Fitting a minibinder to an acidic site on SpoIIE

How can a small protein hold on to a surface rich in carboxylates, which water already solvates well? This site on Stage II sporulation protein E (SpoIIE) from Flavobacteriales posed that problem, mixing aspartates and glutamates with lysines and a few nonpolar side chains. All structures and outcomes here came from a prediction model, and real binding may differ.

The target sequence was: MNIYSTIRIGDYHQNNCEDHLYINEYGKNMILCAVMDGCTTALESHFASTLVGKILKKICIEKGYKDFVDPESLDDIDESLKSILKNLLVELKNIKNALMLDTKELLTTMLIMLINKKSEEGIILAIGDGFAIVNGKKYEFDQDNKPDYLGFHLSEDFEKLYDSLEQKIKFNKVHDISIATDGIFTFEKLKPAKSKEAIDTIDFLTIENTDQGKGEMLHIKLKKLEHNYGLVPTDDLSIVRIIKTE

The 72-residue starting binder was: GKKIYSVIVEVEFRGKRYSLLAVLEEDDEDGDLRVYFKNQEQLLGLSARRRQKARDLAREKAEEEFEKIRNQ

A model of the two together, with the target as the first chain:
């Protein structure tokens, strides 16, 4: 599997990028990918999204240790994602209490994807708004202007929360799969363009596979959108795209 | 050459009114009209996708106001 990612500050942002992404192996057989979007009206929005990335790093390290001491454990994709989310919320709550943070400092969305490299089973879960495409099928996560953030869920009963989450996508095969923050919907023609031809920015990033042999495929595509078509995202953008190798 | 124009546009989006300062750049070489907005803080209560939709409506109005100015 080839994994591509990019992160870009939005053209209307003047300070820090409030998006974050994380990609790592999760034990022996899985890949974990996440994209996060910090709330632009919150205090220290980039802190929340970055903190989630660091906690996910810790979770992946701990999974590596668990697999070393229990090599016979079977990794169910659903139970693994549930465990990851539970541990993430516990760690966020612990940090909130240890640093005496306000909930407003923990406002970030998350799209998380977990893939078994051998079975090609996977799951995507979304907290808040975002975008996914699974083997050509597009999923737009839209909370109808009712914001949802990880920081809202720190005191809920986890089992009830997890069962109530409706934004789960399961799949059993990997061909071409992407997750993105909702900055993917915010492209505007703000720069001079070399071409007058129209282009579908989402399809160009998530379906069109020119430059696939290059590790910087998505970065190159963003540069082509900007230089050839004058198109830039007005909000922060994080994308992870996984394409199966032959 | 570029020519730069500014116009204040008002849009109604999801039951609320927004007043946006549109800056229009007309590029003499490619004939493109590019529109961007200043003072977008009033939109920050919306999601990024909702902000984009509100700007799309405002762009249409800004282009209409620009056409009125150009035809005078």
């Amino acid at each position: 599997m080839n994994i591509y990612s990019t992160i870009r500050i939005g053209d209307y942002h003047q300070n820090n990028c409030e998006d974050h992404l994380y990609i790592n192996e999760y034990g022996k057989n899985m890949i974990l990918c996440a994209v996060m979007d910090g709330c632009t009206t919150a205090l220290e929005s980039h802190f929340a999204s970055t903190l989630v990335g660091k906690i996910l790093k810790k979770i992946c390290i701990e999974k590596g240790y668990k697999d070393f001491v229990d090599p016979e454990s079977l990794d169910d994709i659903d139970e693994s994602l549930k465990s990851i989310l539970k541990n993430l919320l516990v760690e966020l709550k612990n940090i909130k209490n240890a640093l005496m943070l306000d909930t407003k400092e923990l406002l970030t969305t998350m799209l998380i994807m977990l893939i078994n490299k051998k079975s090609e089973e996977g799951i995507i879960l979304a907290i808040g708004d975002g975008f996914a495409i699974v083997n050509g099928k597009k999923y737009e996560f839209d909370q109808d202007n009712k914001p949802d953030y990880l920081g809202f869920h720190l005191s809920e009963d986890f089992e009830k929360l997890y069962d109530s989450l409706e934004q789960k996508i399961k799949f059993n095969k990997v061909h071409d799969i992407s997750i993105a923050t909702d900055g993917i919907f915010t492209f505007e023609k703000l720069k001079p363009a070399k071409s007058k031809e129209a282009i579908d920015t989402i399809d160009f990033l998530t379906i069109e596979n020119t430059d696939q042999g290059k590790g910087e495929m998505l970065h190159i595509k963003l540069k082509k959108l900007e230089h050839n078509y004058g198109l830039v995202p007005t909000d922060d953008l994080s994308i992870v795209r996984i394409i199966k190798t032959e | 050459g570029k020519k730069i124009y500014s116009v204040i546009v008002e849009v109604e989006f999801r039951g609320k009114r927004y007043s946006l300062l549109a800056v229009l750049e007309e590029d003499d070489e490619d004939g493109d009209l590019r529109v961007y907005f200043k003072n977008q803080e009033q939109l920050l209560g919306l999601s990024a996708r909702r902000r984009q939709k509100a700007r799309d409506l405002a762009r249409e109005k800004a282009e209409e106001e620009f056409e009125k100015i150009r035809n005078q």

It faced the target mainly with its third strand and arginine-rich second helix. Every change was made in the binder, and each design was compared with its parent, the best design up to then.

The first design combined Y36R and Q40N, and the modelled interface improved. On the third strand, Y36 had rested against the target's Y12. Arginine kept that contact, reached L190 and formed a salt bridge with D11, despite lying near the target's positive K191. N40, in the first helix, touched Y12 as glutamine had. The new charge pair was a plausible cause, though neither change was tested alone. This became the parent.

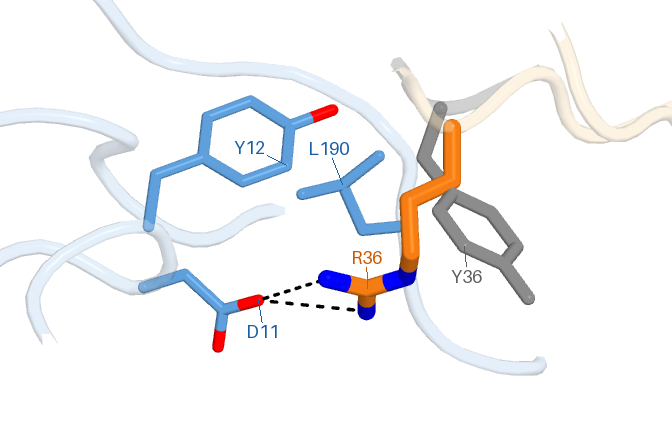
Y36R beside target D11, Y12 and L190, with the old side chain gray, the new one orange and target residues blue. Here and below, any dashes link polar atoms that lie close in one sampled model; some don't hold up in repeat predictions, and the text doesn't count them.

V35E with N40E was predicted to destabilize the complex severely, leaving no reliable binding arrangement. V35, on the third strand, had grazed the target's Y12, E188 and L190, while N40 had lain against Y12. Adding carboxylates to this acidic neighbourhood may have caused repulsion.

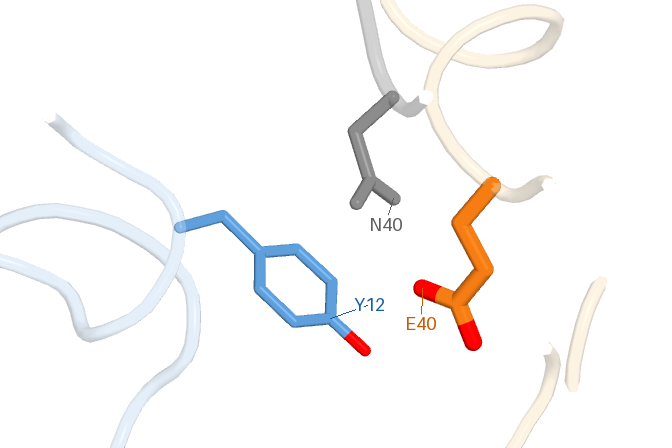
N40E and target Y12.

With R34K and F37L, both on the third strand, the modelled interface deteriorated sharply, and the binder could not be placed with confidence. R34 had lain along the target's L190, K191 and P192, and F37 had hydrogen-bonded to Y12 through its backbone. Either smaller side chain might have supported the strand less well.

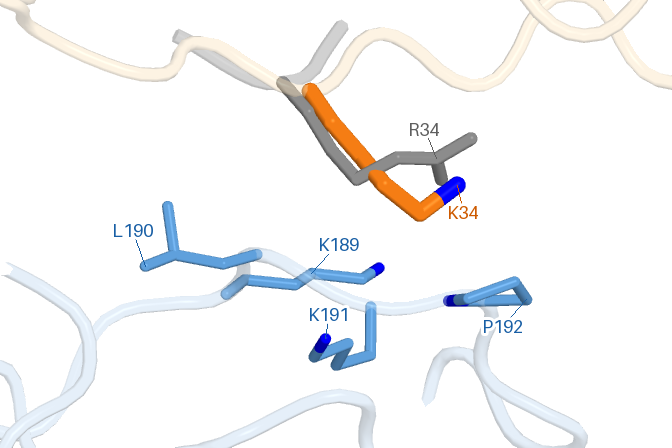
R34K beside target K189 to P192.

A48P and R49E together were predicted to be strongly destabilizing, and the docking became uncertain. In the second helix, A48 had touched the target's D182 and D235, while R49 had paired with E140 and leaned on F185. Proline could have strained the helix, and glutamate would have put like charges together.

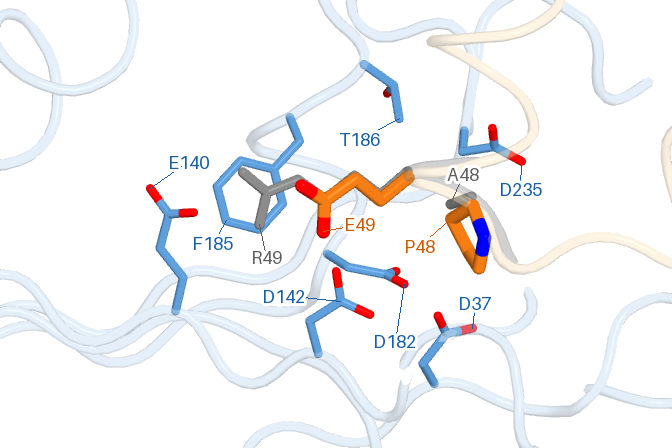
R49E and A48P, laid onto the earlier design's pose, near target E140, D142, D182, F185 and D235.

R14Q with L44E left the modelled interface about as good as before. The loop residue R14 gave up its salt bridge to the target's D144, and position 44, in the first helix, exchanged contact with T40 for a glancing touch on T41. Neither original contact seemed essential, and the parent stayed.

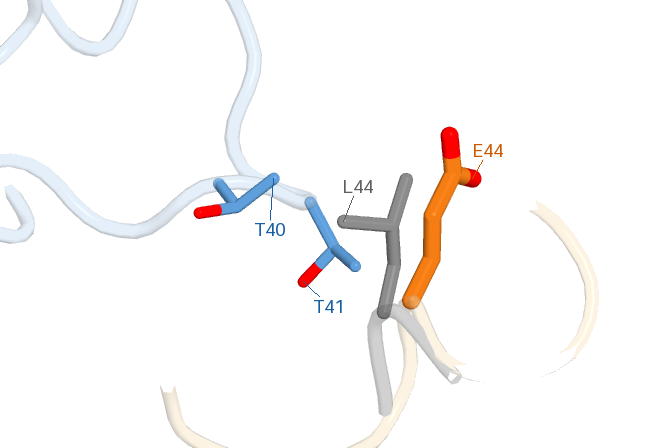
L44E beside target T40 and T41.

R34W and K53Q were predicted to stabilize the complex. Tryptophan covered the target's L190 to P192, as arginine had, and extended to K189. Its broad ring probably suited the proline and the nonpolar stems of the lysines. The binder's D32 and R36 gained hydrogen bonds to the target backbone, while Q52 traded its bonds to E188 and T234 for one to the backbone of F187. Position 53, in the second helix, had no lasting target contact either way, although its contribution could not be excluded. Both changes were carried forward.

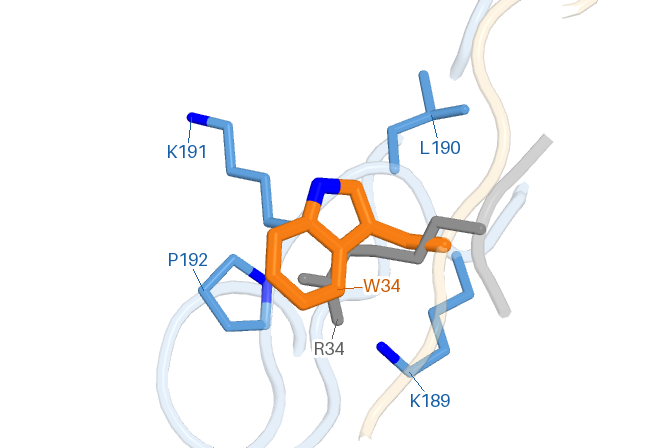
R34W beside target K189 to P192.

The modelled interface improved with Q52S alone. In the second helix, glutamine had pressed against the target's T186 and E188 and bonded to the backbone of F187. Serine stayed against T186 and hydrogen-bonded to E188 instead, suggesting that a short hydroxyl fitted this spot more comfortably. This design became the parent.

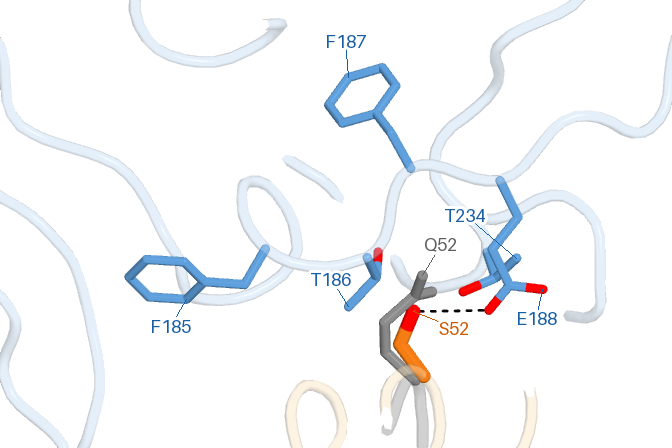
Q52S beside target F185 to E188 and T234.

Under R14Y and F37Y, the modelled interface deteriorated. Y14 replaced the salt bridge to the target's D144 with a hydrogen bond and touched N145. Y37 kept the backbone bond to Y12, but the binder's L33 lost its backbone bond to K189. Since R14 had been replaced earlier without evident cost, its missing charge was an incomplete explanation.

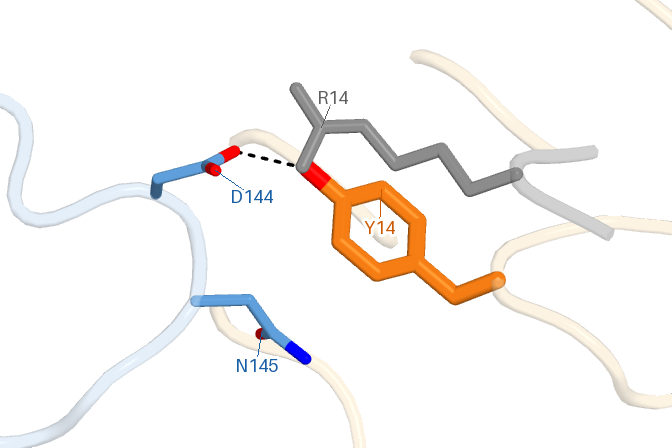
R14Y beside target D144 and N145.

Pairing R49W with S52R was predicted to destabilize the complex greatly, and no dependable pose emerged. R49 had bridged the target's E140 and D142, which tryptophan could not do. Arginine at 52 may also have crowded the space by T186 and E188 where serine had fitted.

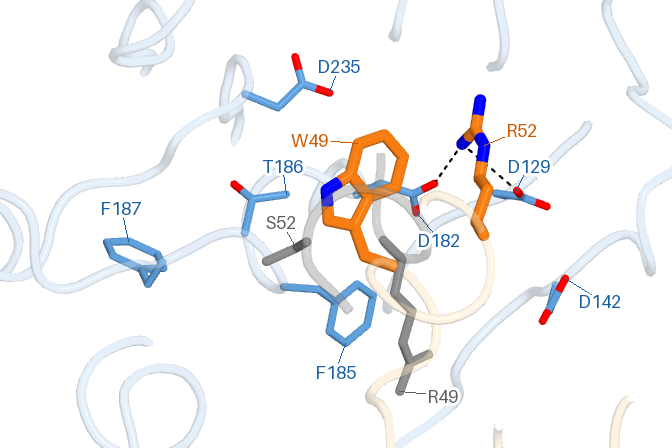
R49W and S52R near target D142, D182, F185, T186 and D235.

R36E with R50K made the modelled interface deteriorate. K50, in the second helix, preserved arginine's salt bridges to the target's D142 and D144. E36 still touched Y12 but lost the D11 salt bridge and its hold on L190, making the charge reversal the likelier cause.

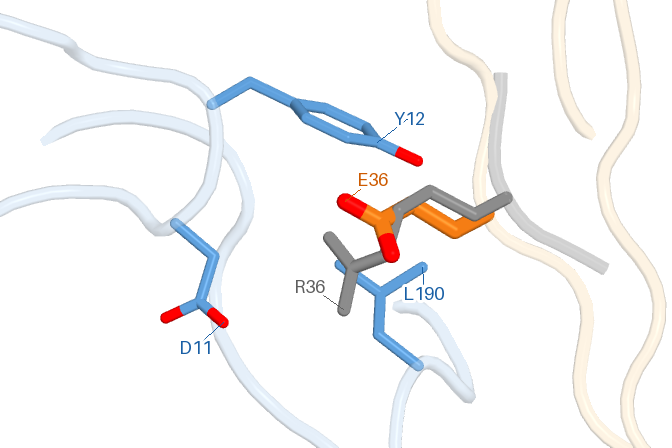
R36E beside target D11, Y12 and L190.

On its own, W34K was predicted to be strongly destabilizing. Lysine reached the target's K191 and P192 but no longer K189 or L190, and the binder's D32, L33 and R36 all lost hydrogen bonds along that stretch. The ring apparently helped seat the whole strand, which a flexible positive chain among lysines did poorly.

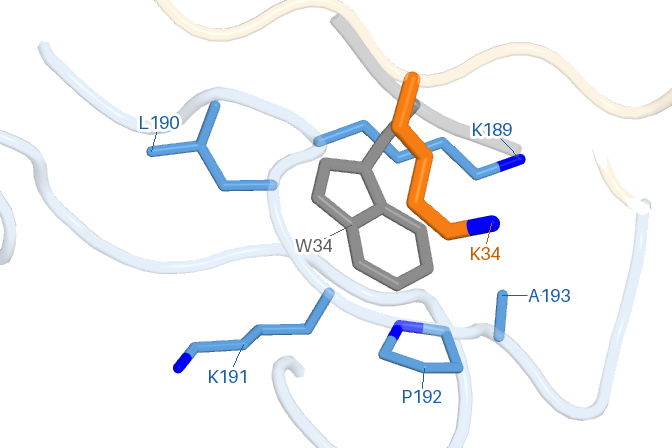
W34K beside target K189 to A193.

The modelled interface deteriorated when R36H accompanied F37Y. Histidine, shorter and mostly neutral, only brushed the target's Y12 and L190 and made no salt bridge to D11. Y37 retained its backbone bond, while the binder's R59 lost its pairing with E188. Losing R36 offered an explanation, but F37Y had also appeared in an earlier setback.

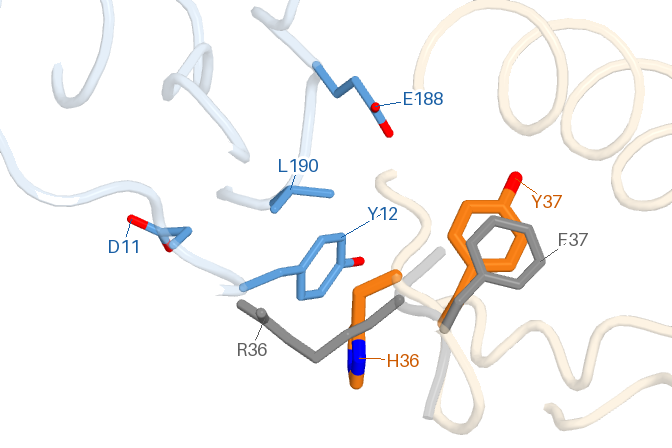
R36H and F37Y near target D11, Y12, E188 and L190.

For R49L with R51Y, the prediction was a large destabilization, without a trustworthy placement. These second-helix arginines had formed salt bridges, R49 with the target's E140 and D142, and R51 with D235. Neither replacement offered a compensating charge.

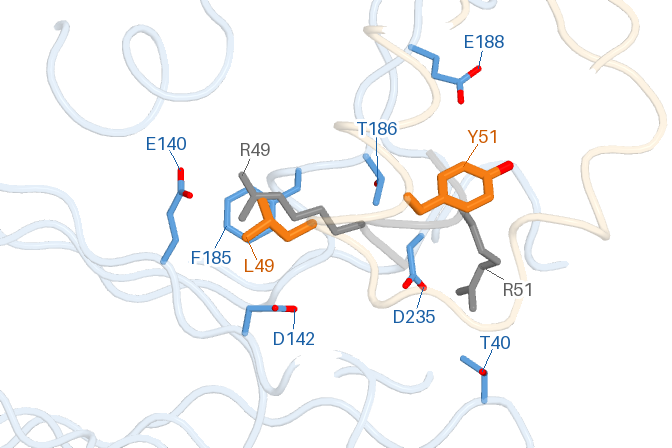
R49L and R51Y near target E140, D142, F185 and D235.

L46W and R49K caused the modelled interface to deteriorate sharply. Yet lysine kept the contacts with the target's E140, D142 and F185, and tryptophan, in the loop before the second helix, made fuller contact with N145 than leucine had. The contacts did not explain this result.

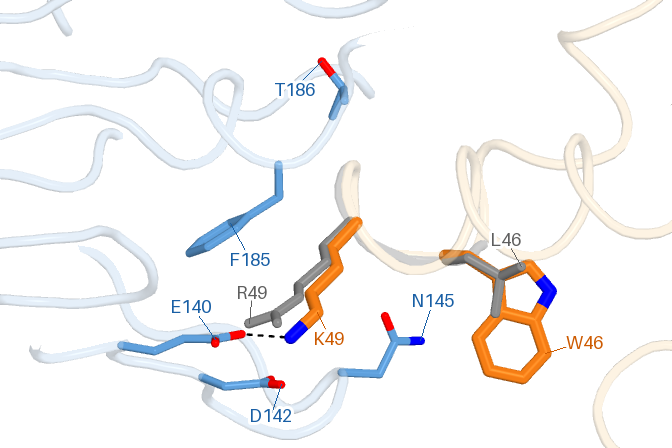
R49K and L46W near target E140, D142, N145 and F185.

R51Y by itself was predicted to destabilize the complex severely, leaving the binder's position unresolved. This change was therefore enough without R49L. The probable reason was the lost salt bridge to the target's D235, perhaps compounded by a rigid ring fitting badly.

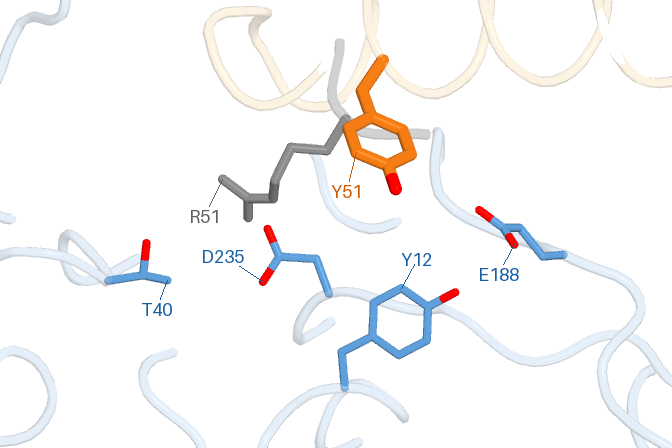
R51Y near target Y12, T40, E188 and D235.

With R36Q and R49S, the modelled interface deteriorated greatly and no convincing pose remained. Both replacements could form hydrogen bonds, but presumably lacked the charge and reach that had tied R36 to the target's D11 and R49 to E140 and D142.

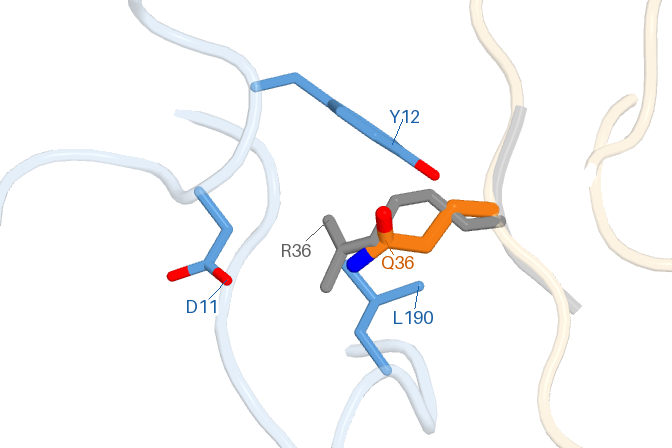
R36Q beside target D11, Y12 and L190.

R49D plus R55Q brought a large predicted destabilization, again with uncertain docking. Aspartate would have faced the target's acidic E140 and D142. Further along the helix, R55 had paired with E188, bonded to T234 and rested on Y12, a combination that glutamine was unlikely to reproduce.

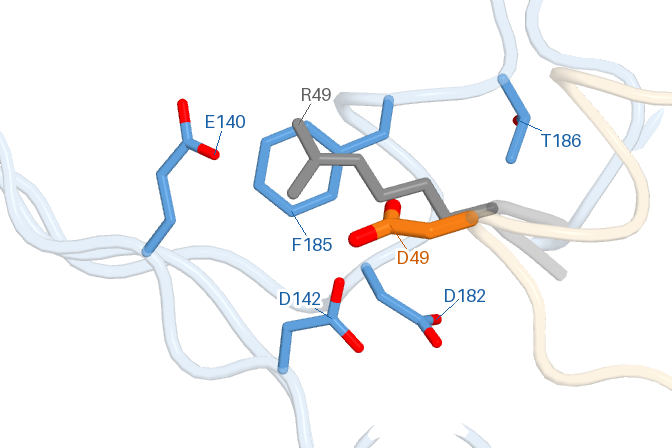
R49D, laid onto the earlier design's pose, near target E140, D142, D182, F185 and T186.

The best design overall was the one that introduced Q52S, and it also carried R34W, Y36R, Q40N and K53Q. Its interface was confidently modelled and greatly improved over the start.

Its sequence was: GKKIYSVIVEVEFRGKRYSLLAVLEEDDEDGDLWVRFKNNEQLLGLSARRRSQARDLAREKAEEEFEKIRNQ

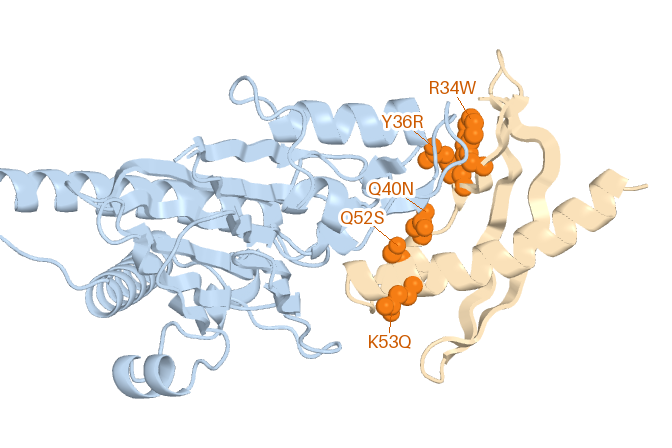
The final complex, with the target pale blue, the binder pale orange and side chains differing from the start as orange spheres.

Taken together, the predictions favored a basic second helix, with R51 against the target's D235, R49 against E140 and D142, and R55 against E188. The evidence was clearest for R51, because R49 and R55 were only changed alongside other residues. Within that helix, a small hydroxyl side chain suited position 52. On the third strand, the predictions favored a broad aromatic ring at 34 over the target's K189 to P192, arginine at 36 reaching D11, and keeping F37. Binder positions 14 and 44 appeared more tolerant. The things to avoid were lysine at 34, tyrosine at 51 and, less certainly, neutral or acidic replacements for R36, R49 and R55.